Nanobody substitutions against a bS18-alanine N-acetyltransferase

The starting design was a 125-residue nanobody (VHH) that the calculation could not place with confidence on its target, the [ribosomal protein bS18]-alanine N-acetyltransferase from Gammaproteobacteria. All structures and binding outcomes here were predictions, with no measured affinities behind them.

Target sequence: MSVERLSHEALDRVLALEAESSPYCWSRADWQSSLKSDDCFELLNEGQTMAVVAFSVVFDEANLLNIAVPVQAQRRGYARQLLQYCLNHYANNGIKHCFLEVRRSNAAAIALYEKLGFSVIGERKNYYPVTGGREDALVYICRLQQGESEDA

Starting design: QVQLVESGGGLVQAGGSLRLSCAASGFTDRIEAMAWFRRAPGKEREFVAAIRSLDDKTYYADSVKGRFTISRDHAKNTVSLQMNSLRPEDTAVYYCAASNNFLANPLRPENYDYWGQGTRVTVSA

The predicted pose of the binder on its target:
């Protein structure tokens, strides 16, 4: 298992992967912009991508913009592994907080984020479009602790 | 669908103060961040300050930190930039901007959906 940074050359691969993972996919333009300007990573197992993630970093804050796990790799802890790696990476590089937004109905993602140390700080009523209406978003924060270990 | 109108620009001596204001109108209920950018003659547009709607978290460029203060009046949908200890290098056209995206990087102009026409600030030596 390894984590690697994604480049703009991964665009078609990432689009194909997310299309298999979620009905709420980013557009081509969204991914193209993020691959150019944001921190995007993949988790590899034996050369195969198990998860992808996009973060924006602003001063001492990171924002989790998107995470995707292909259907055949879901529920095997890959999202958790990739996120934990990124949070540790940011903590060791001076980032103090990480933020995210999540659909209120996404109980699985909420449970994952809470296990990773996120807690809710806000709510946006009727924020996300859904079939037949709109759905609330929850805003989460994780305080990142910088490692001081000499064991690195 | 959101219109932004800046005011408060003008001529001021170095060391002086000036307050810019930006009024937002239209469909403003989804504005997640408001910001000020500036463009000096012959230079690219640069970030000055931003404020996040959720919690009023503020962001400042290093060049203005400690001198400029961004604030927002949620009831009036206005954002203000109090500029103290002005320097000649602060001379620029100042633009108000707004974004509908909470997680977008507030320092990047391409992440802002709406822009004002700008107000000129001139700081004389």
């Amino acid at each position: 298992m390894s984590v690697e940074r994604l480049s703009h050359e991964a665009l078609d691969r990432v689009l194909a992967l997310e299309a298999e993972s979620s009905p709420y996919c980013w557009s081509r333009a969204d991914w193209q912009s993020s691959l150019k300007s944001d921190d995007c990573f993949e988790l590899l197992n034996e050369g195969q991508t198990m998860a992808v993630v996009a973060f924006s970093v602003v001063f001492d804050e990171a924002n989790l913009l998107n995470i995707a796990v292909p259907v055949q790799a879901q529920r095997r802890g890959y999202a958790r592994q990739l996120l934990q790696y990124c949070l540790n990476h940011y903590a060791n590089n001076g980032i103090k907080h990480c933020f995210l937004e999540v659909r209120r109905s996404n109980a699985a993602a909420i449970a994952l984020y809470e296990k990773l140390g996120f807690s809710v700080i806000g709510e946006r009523k009727n924020y996300y479009p859904v079939t037949g209406g709109r759905e609330d978003a929850l805003v989460y924060i994780c305080r990142l602790q910088q490692g001081e270990s000499e064991d690195a | 669908q959101v219109q932004l109108v800046e005011s408060g620009g003008g001529l001021v001596q170095a060391g002086g103060s000036l307050r810019l204001s930006c009024a937002a109108s239209g469909f403003t209920d989804r504005i997640e961040a408001m910001a000020w950018f500036r463009r000096a003659p012959g230079k690219e547009r640069e970030f000055v300050a931003a404020i996040r709607s959720l919690d009023d978290k503020t962001y400042y460029a290093d060049s203005v930190k400690g001198r400029f203060t961004i604030s927002r009046d949620h009831a009036k949908n206005t954002v203000s930039l109090q500029m103290n200890s002005l320097r000649p290098e602060d001379t620029a056209v100042y633009y108000c901007a707004a974004s509908n995206n909470f997680l977008a990087n507030p320092l990047r102009p391409e992440n802002y959906d709406y822009w004002g026409q700008g107000t000129r600030v001139t700081v004389s030596a």

Residues are numbered sequentially along each chain, not by an antibody scheme. Each round made one substitution in the binder and compared the result with the best design so far.

Round 1. F102N replaced an aromatic ring in CDR3 with a small polar amide. With the starting pose uncertain, F102 had no assignable partners. The calculation disfavored the substitution, and it was dropped. The variant also lacked a reliable pose, so the loss of useful hydrophobic surface was only a possible explanation.

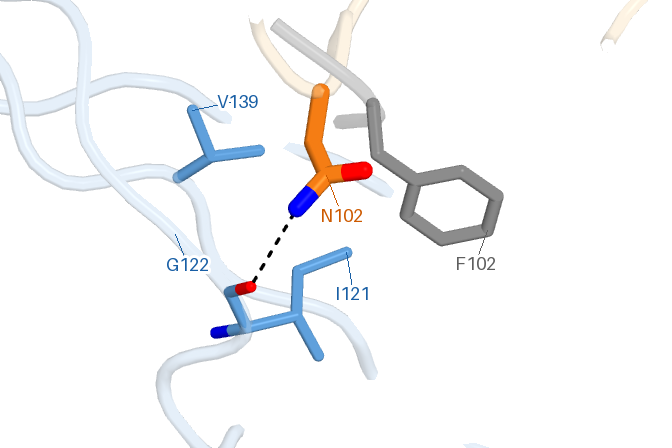
F102N near target I121, G122 and V139, with the old binder laid onto the new pose; the old side chain is gray, the new one orange and the target residues blue. Only one of the repeated predictions is pictured each time, with dashes for its possible hydrogen bonds; the discussion ignores those that don't recur across predictions.

Round 2. N105F made the opposite exchange further along CDR3, at an asparagine whose contacts were likewise unknown. This variant was disfavored relative to the start. Its placement remained doubtful, and although the ring may have been too bulky, no dependable contacts showed it.

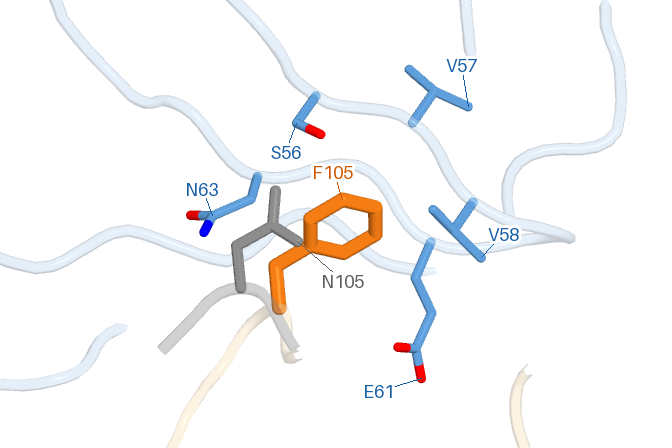
N105F with target S56, V57, V58, E61 and N63, the old binder laid onto the new pose.

Round 3. In CDR2, K57H exchanged a long, positively charged side chain with no established partner for a shorter, mostly neutral ring. The calculation favored the original lysine. No trustworthy pose emerged, which left open whether charge or reach had mattered.

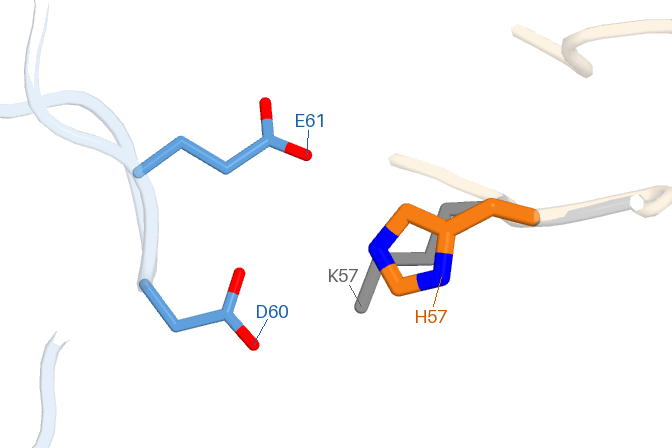
K57H beside target D60 and E61, the old binder laid onto the new pose.

Round 4. L54D put a carboxylate in place of a CDR2 leucine whose surroundings on the target were undefined. It was disfavored, and L54 stayed. The binder still had no settled position. Aspartate is costly to bury where leucine is not, but that reason was an inference from chemistry alone.

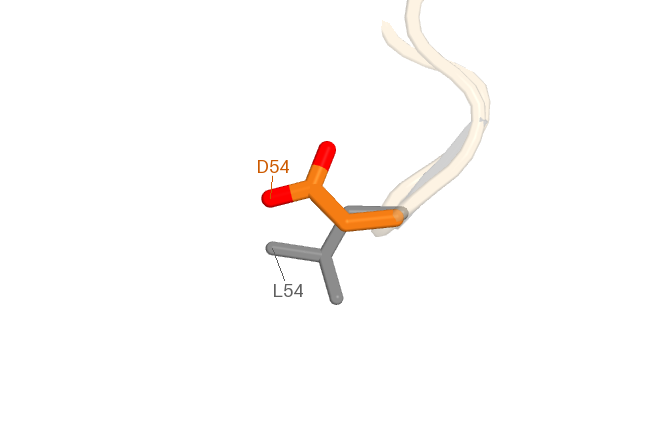
L54D, the old binder laid onto the new pose, with no target residue close enough to be drawn.

Round 5. R52V shortened a CDR2 arginine, also without known contacts, to a branched hydrophobic residue. The starting design was favored over this variant. The complex stayed uncertain and could not show whether the loss of a long, charged side chain was responsible.

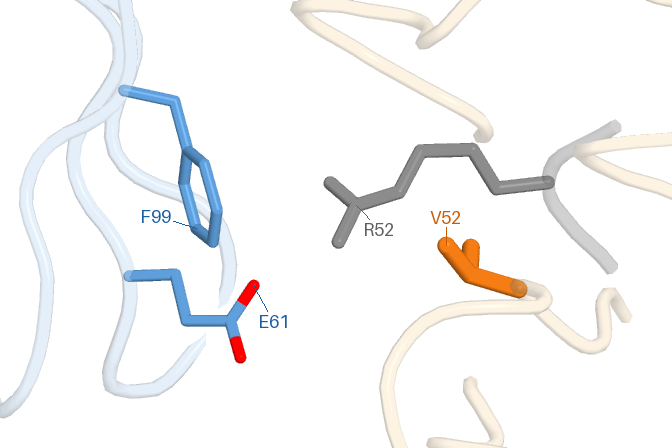
R52V with target E61 and F99.

Round 6. L107Y introduced a larger, aromatic side chain at a CDR3 leucine that could not yet be located on the target. The calculation disfavored it, leaving the start as the best design so far. Crowding was conceivable, but the variant gave no reliable structure in which to check.

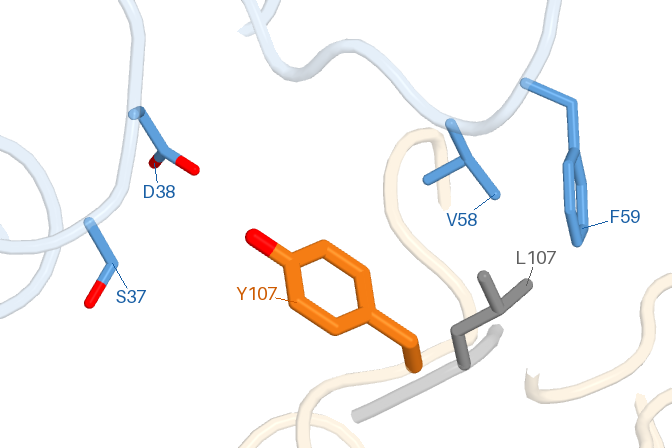
L107Y among target S37, D38, V58 and F59.

Round 7. E32A trimmed a CDR1 glutamate, whose partners were undetermined, to a neutral methyl group. The substitution was favored by the calculation and carried forward. The binder now took a confident pose, in which A32 only grazed target R124. So slight a contact suggested that the benefit came from removing the glutamate. An acid near an arginine might look attractive, but its bulk or the cost of stripping away its water may have outweighed any pairing.

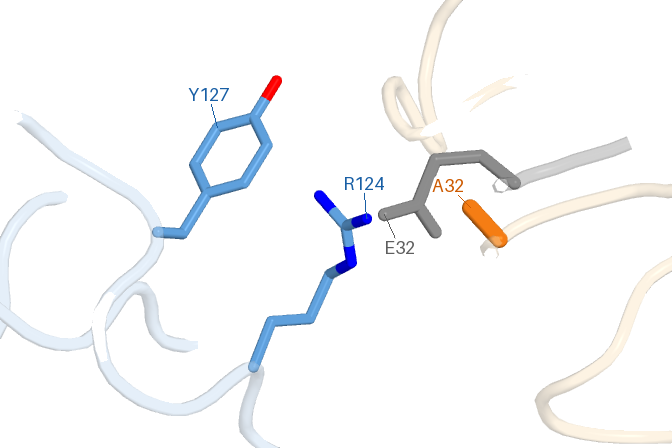
E32A beside target R124 and Y127.

Round 8. F102M, made on the E32A design, put a flexible thioether in place of the CDR3 ring that rested against target F99 and V139. The calculation was essentially indifferent, and F102 was retained. M102 kept both partners and also lay against target E101. This patch of the target's strands apparently accepted a sizeable nonpolar side chain without requiring it to be aromatic.

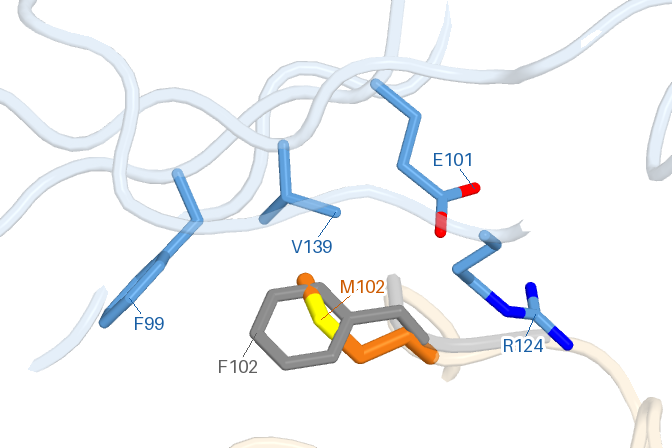
F102M with target F99, E101, R124 and V139.

Round 9. L103I moved the branch point of a CDR3 leucine that nestled among target N63, F99, L100 and E101. It was strongly disfavored and set aside. The binder could no longer be placed reliably. Since the two residues match in size and are both hydrophobic, shape was the likely cause: branching next to the backbone may have spoiled the fit or strained the loop.

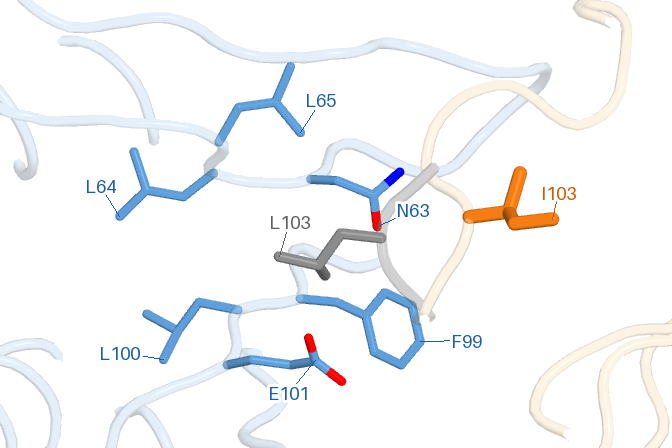
L103I laid onto the earlier design's pose, with target N63, L64, L65, F99, L100 and E101.

Round 10. N105D turned the CDR3 amide lying against target V58 into an acid of nearly the same shape. The calculation disfavored this by a wide margin, and the pose became uncertain. Aspartate cannot donate a side-chain hydrogen bond, and its charge was probably unwelcome beside a valine on an already acidic stretch of the target.

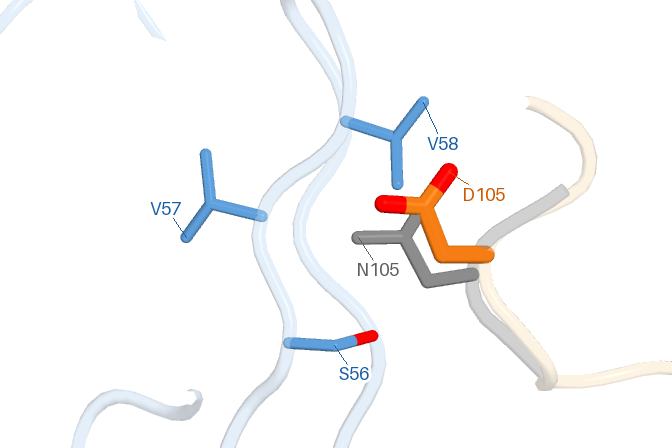
N105D alongside target S56, V57 and V58.

Round 11. F102H placed a smaller, polar ring where the binder's phenylalanine met target F99 and V139. The best design so far was heavily favored over the variant, which had no dependable pose. Taken with the tolerated methionine and the disfavored asparagine, this suggested that hydrophobic character mattered more here than having a ring.

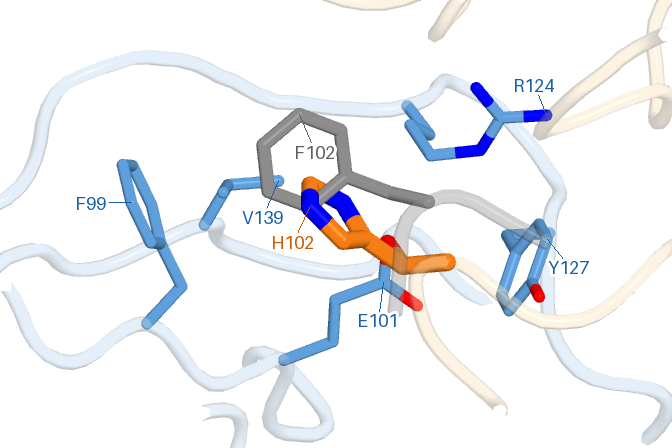
F102H with target F99, E101, R124, Y127 and V139.

Round 12. N105T exchanged the binder's asparagine next to target V58 for another neutral polar residue, shorter and branched. It proved strongly disfavored, and no new contacts could be trusted. Charge alone therefore could not explain this position. With phenylalanine, aspartate and threonine all faring worse, the site seemed to prefer the particular reach and hydrogen bonding of the amide.

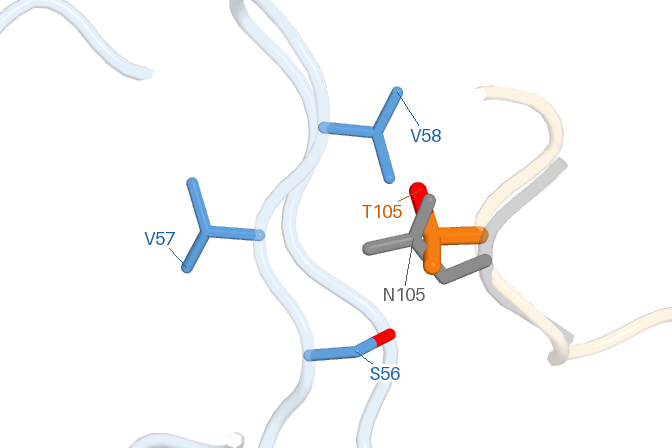
N105T alongside target S56, V57 and V58.

Round 13. R52G removed the CDR2 side chain that formed a salt bridge with target E61 and leaned on target F99. The calculation sharply disfavored the change, and confidence in the pose was lost. Glycine could supply neither interaction and may also have loosened the loop. The earlier result with valine was consistent with a need for arginine's length and charge.

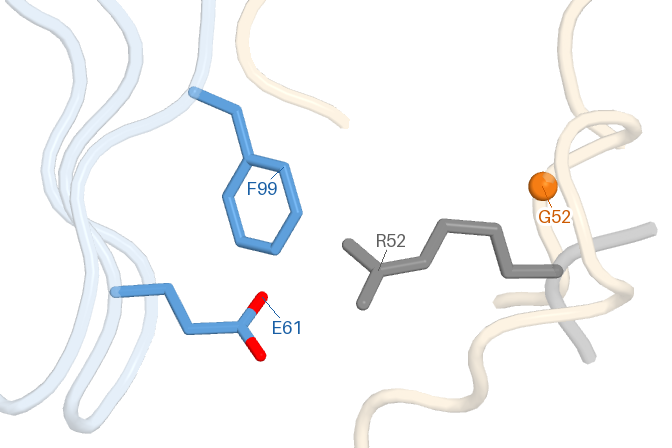
R52G with target E61 and F99.

Round 14. R30K swapped one positive residue for another in CDR1, where R30 made a backbone hydrogen bond to target R124 and sat near the like charge of target R134. Neither version was clearly favored, so R30 stayed. K30 preserved both features, while binder F102 gained packing against target E101 and R124. The even result plausibly reflected a backbone bond that either residue could make and a charge that had not changed.

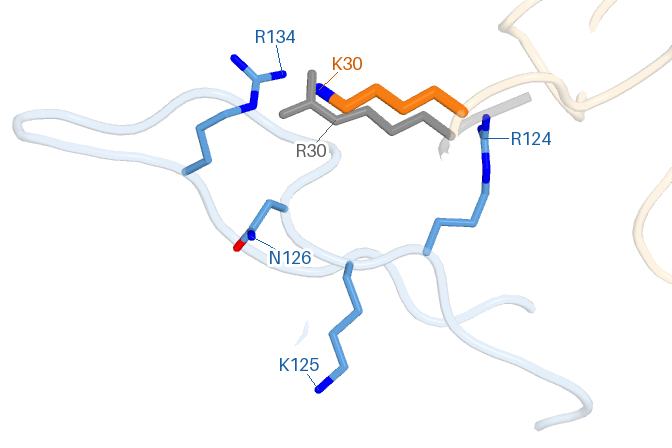
R30K near target R124, K125, N126 and R134.

Round 15. L103N put a polar amide of roughly similar outline in place of the binder's leucine seated against target N63, F99, L100 and E101. The variant was heavily disfavored and its placement unreliable. Burying an amide there was probably costly. Together with L103I, this pointed to a need for both leucine's shape and its nonpolar surface.

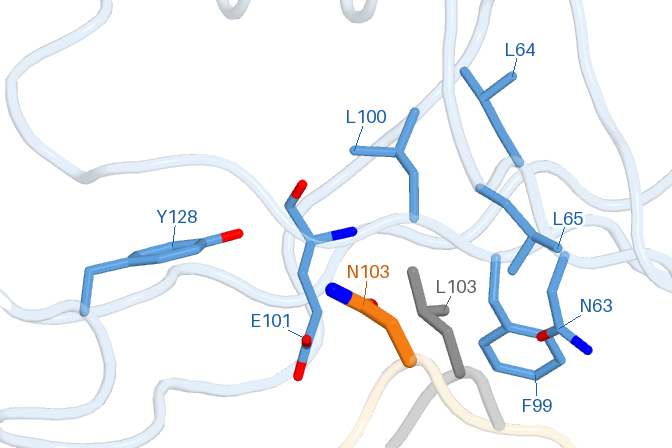
L103N laid onto the earlier design's pose, with target N63, L64, L65, F99, L100, E101 and Y128.

Round 16. N101S shortened a CDR3 residue that only brushed target E101, R124 and Y127. The calculation showed no real preference, and N101 was kept. S101 remained in light contact with target R124 and Y127, and binder F102 picked up packing on target E101. The asparagine had apparently contributed little that a serine could not.

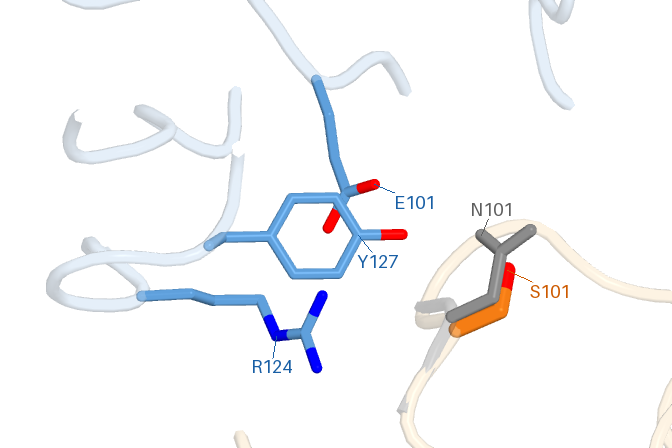
N101S with target E101, R124 and Y127.

Round 17. P106L replaced a rigid CDR3 proline that pressed against target V58. The calculation favored the leucine, which joined E32A in the best design so far. L106 itself only skimmed V58, and binder Y59 lost its packing on that residue. However, framework residue F47 now met target F59, and binder F102 gained contact with target E101 and R124. The benefit was probably indirect, with release of the proline's constraint letting the binder settle differently.

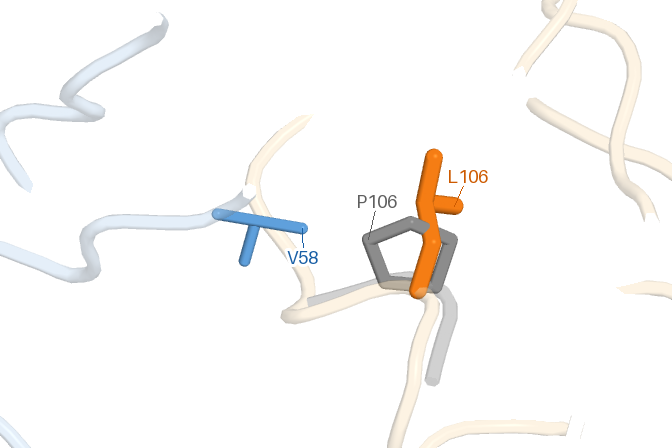
P106L beside target V58.

Round 18. L107V shortened the CDR3 leucine that lay against target V58 and F59. This substitution was favored and kept. V107 held on to both partners, while binder N105 gained a hydrogen bond to target S56 and binder R30 gained one to the backbone of target N126. The smaller side chain may have allowed a closer approach, a reading that also fitted the poorer result with tyrosine.

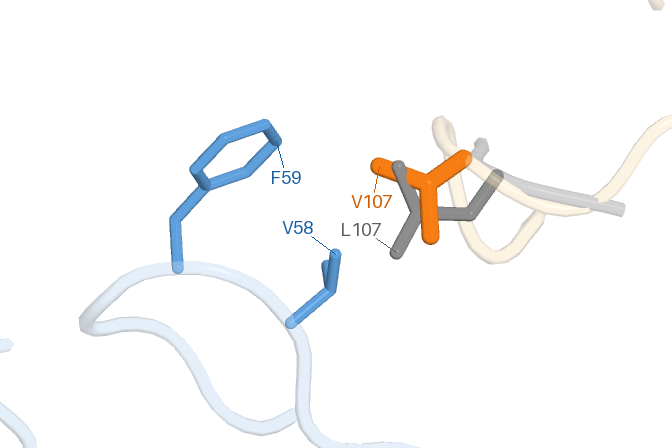
L107V with target V58 and F59.

The best design overall was E32A/P106L/L107V. The calculation favored it by a large margin over the start, and its predicted interface was confident.

Final design: QVQLVESGGGLVQAGGSLRLSCAASGFTDRIAAMAWFRRAPGKEREFVAAIRSLDDKTYYADSVKGRFTISRDHAKNTVSLQMNSLRPEDTAVYYCAASNNFLANLVRPENYDYWGQGTRVTVSA

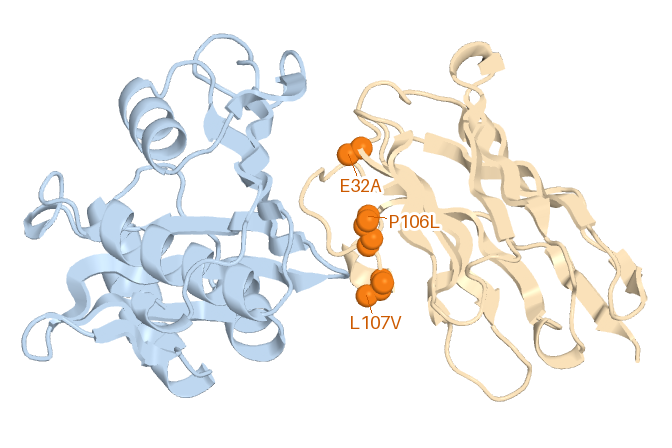
The whole final complex, with the target pale blue, the binder pale orange and the side chains of E32A/P106L/L107V as orange spheres.

Against this target, the predictions favored a binder whose CDR3 laid well-fitted nonpolar side chains across the strands. Binder position 103 preferred leucine, which in the final model packed among target N63, L65, F99, L100 and E101 and bonded to N63 through its backbone. Position 102 accepted phenylalanine or methionine against target F99 and V139. Position 107 did best with a compact valine on target V58 and F59. Between them, position 105 preferred asparagine, which hydrogen-bonded to target S56 and the backbone of V57.

Around that core, the favored design met the target's acids with long, positive side chains. Binder R52 and K57 formed salt bridges with target E61, which also took a hydrogen bond from binder Y59, and binder R108 paired with target D38. Binder L54 covered target I121 and V139, binder F47 and Y59 packed against target F59, and the backbones of binder R30 and N100 bonded to target R124. The roles of F47, Y59, N100 and R108 rested on the model alone, since none was substituted.

The predictions also favored alanine over glutamate at binder position 32 and leucine over proline at 106, and they tolerated conservative changes at 30 and 101. They argued against polar residues at 54, 102 and 103, loss of the long positive side chain at 52 or 57, and a bulky ring at 107. Even close chemical relatives were best avoided at 103 and 105, where small changes carried large predicted penalties.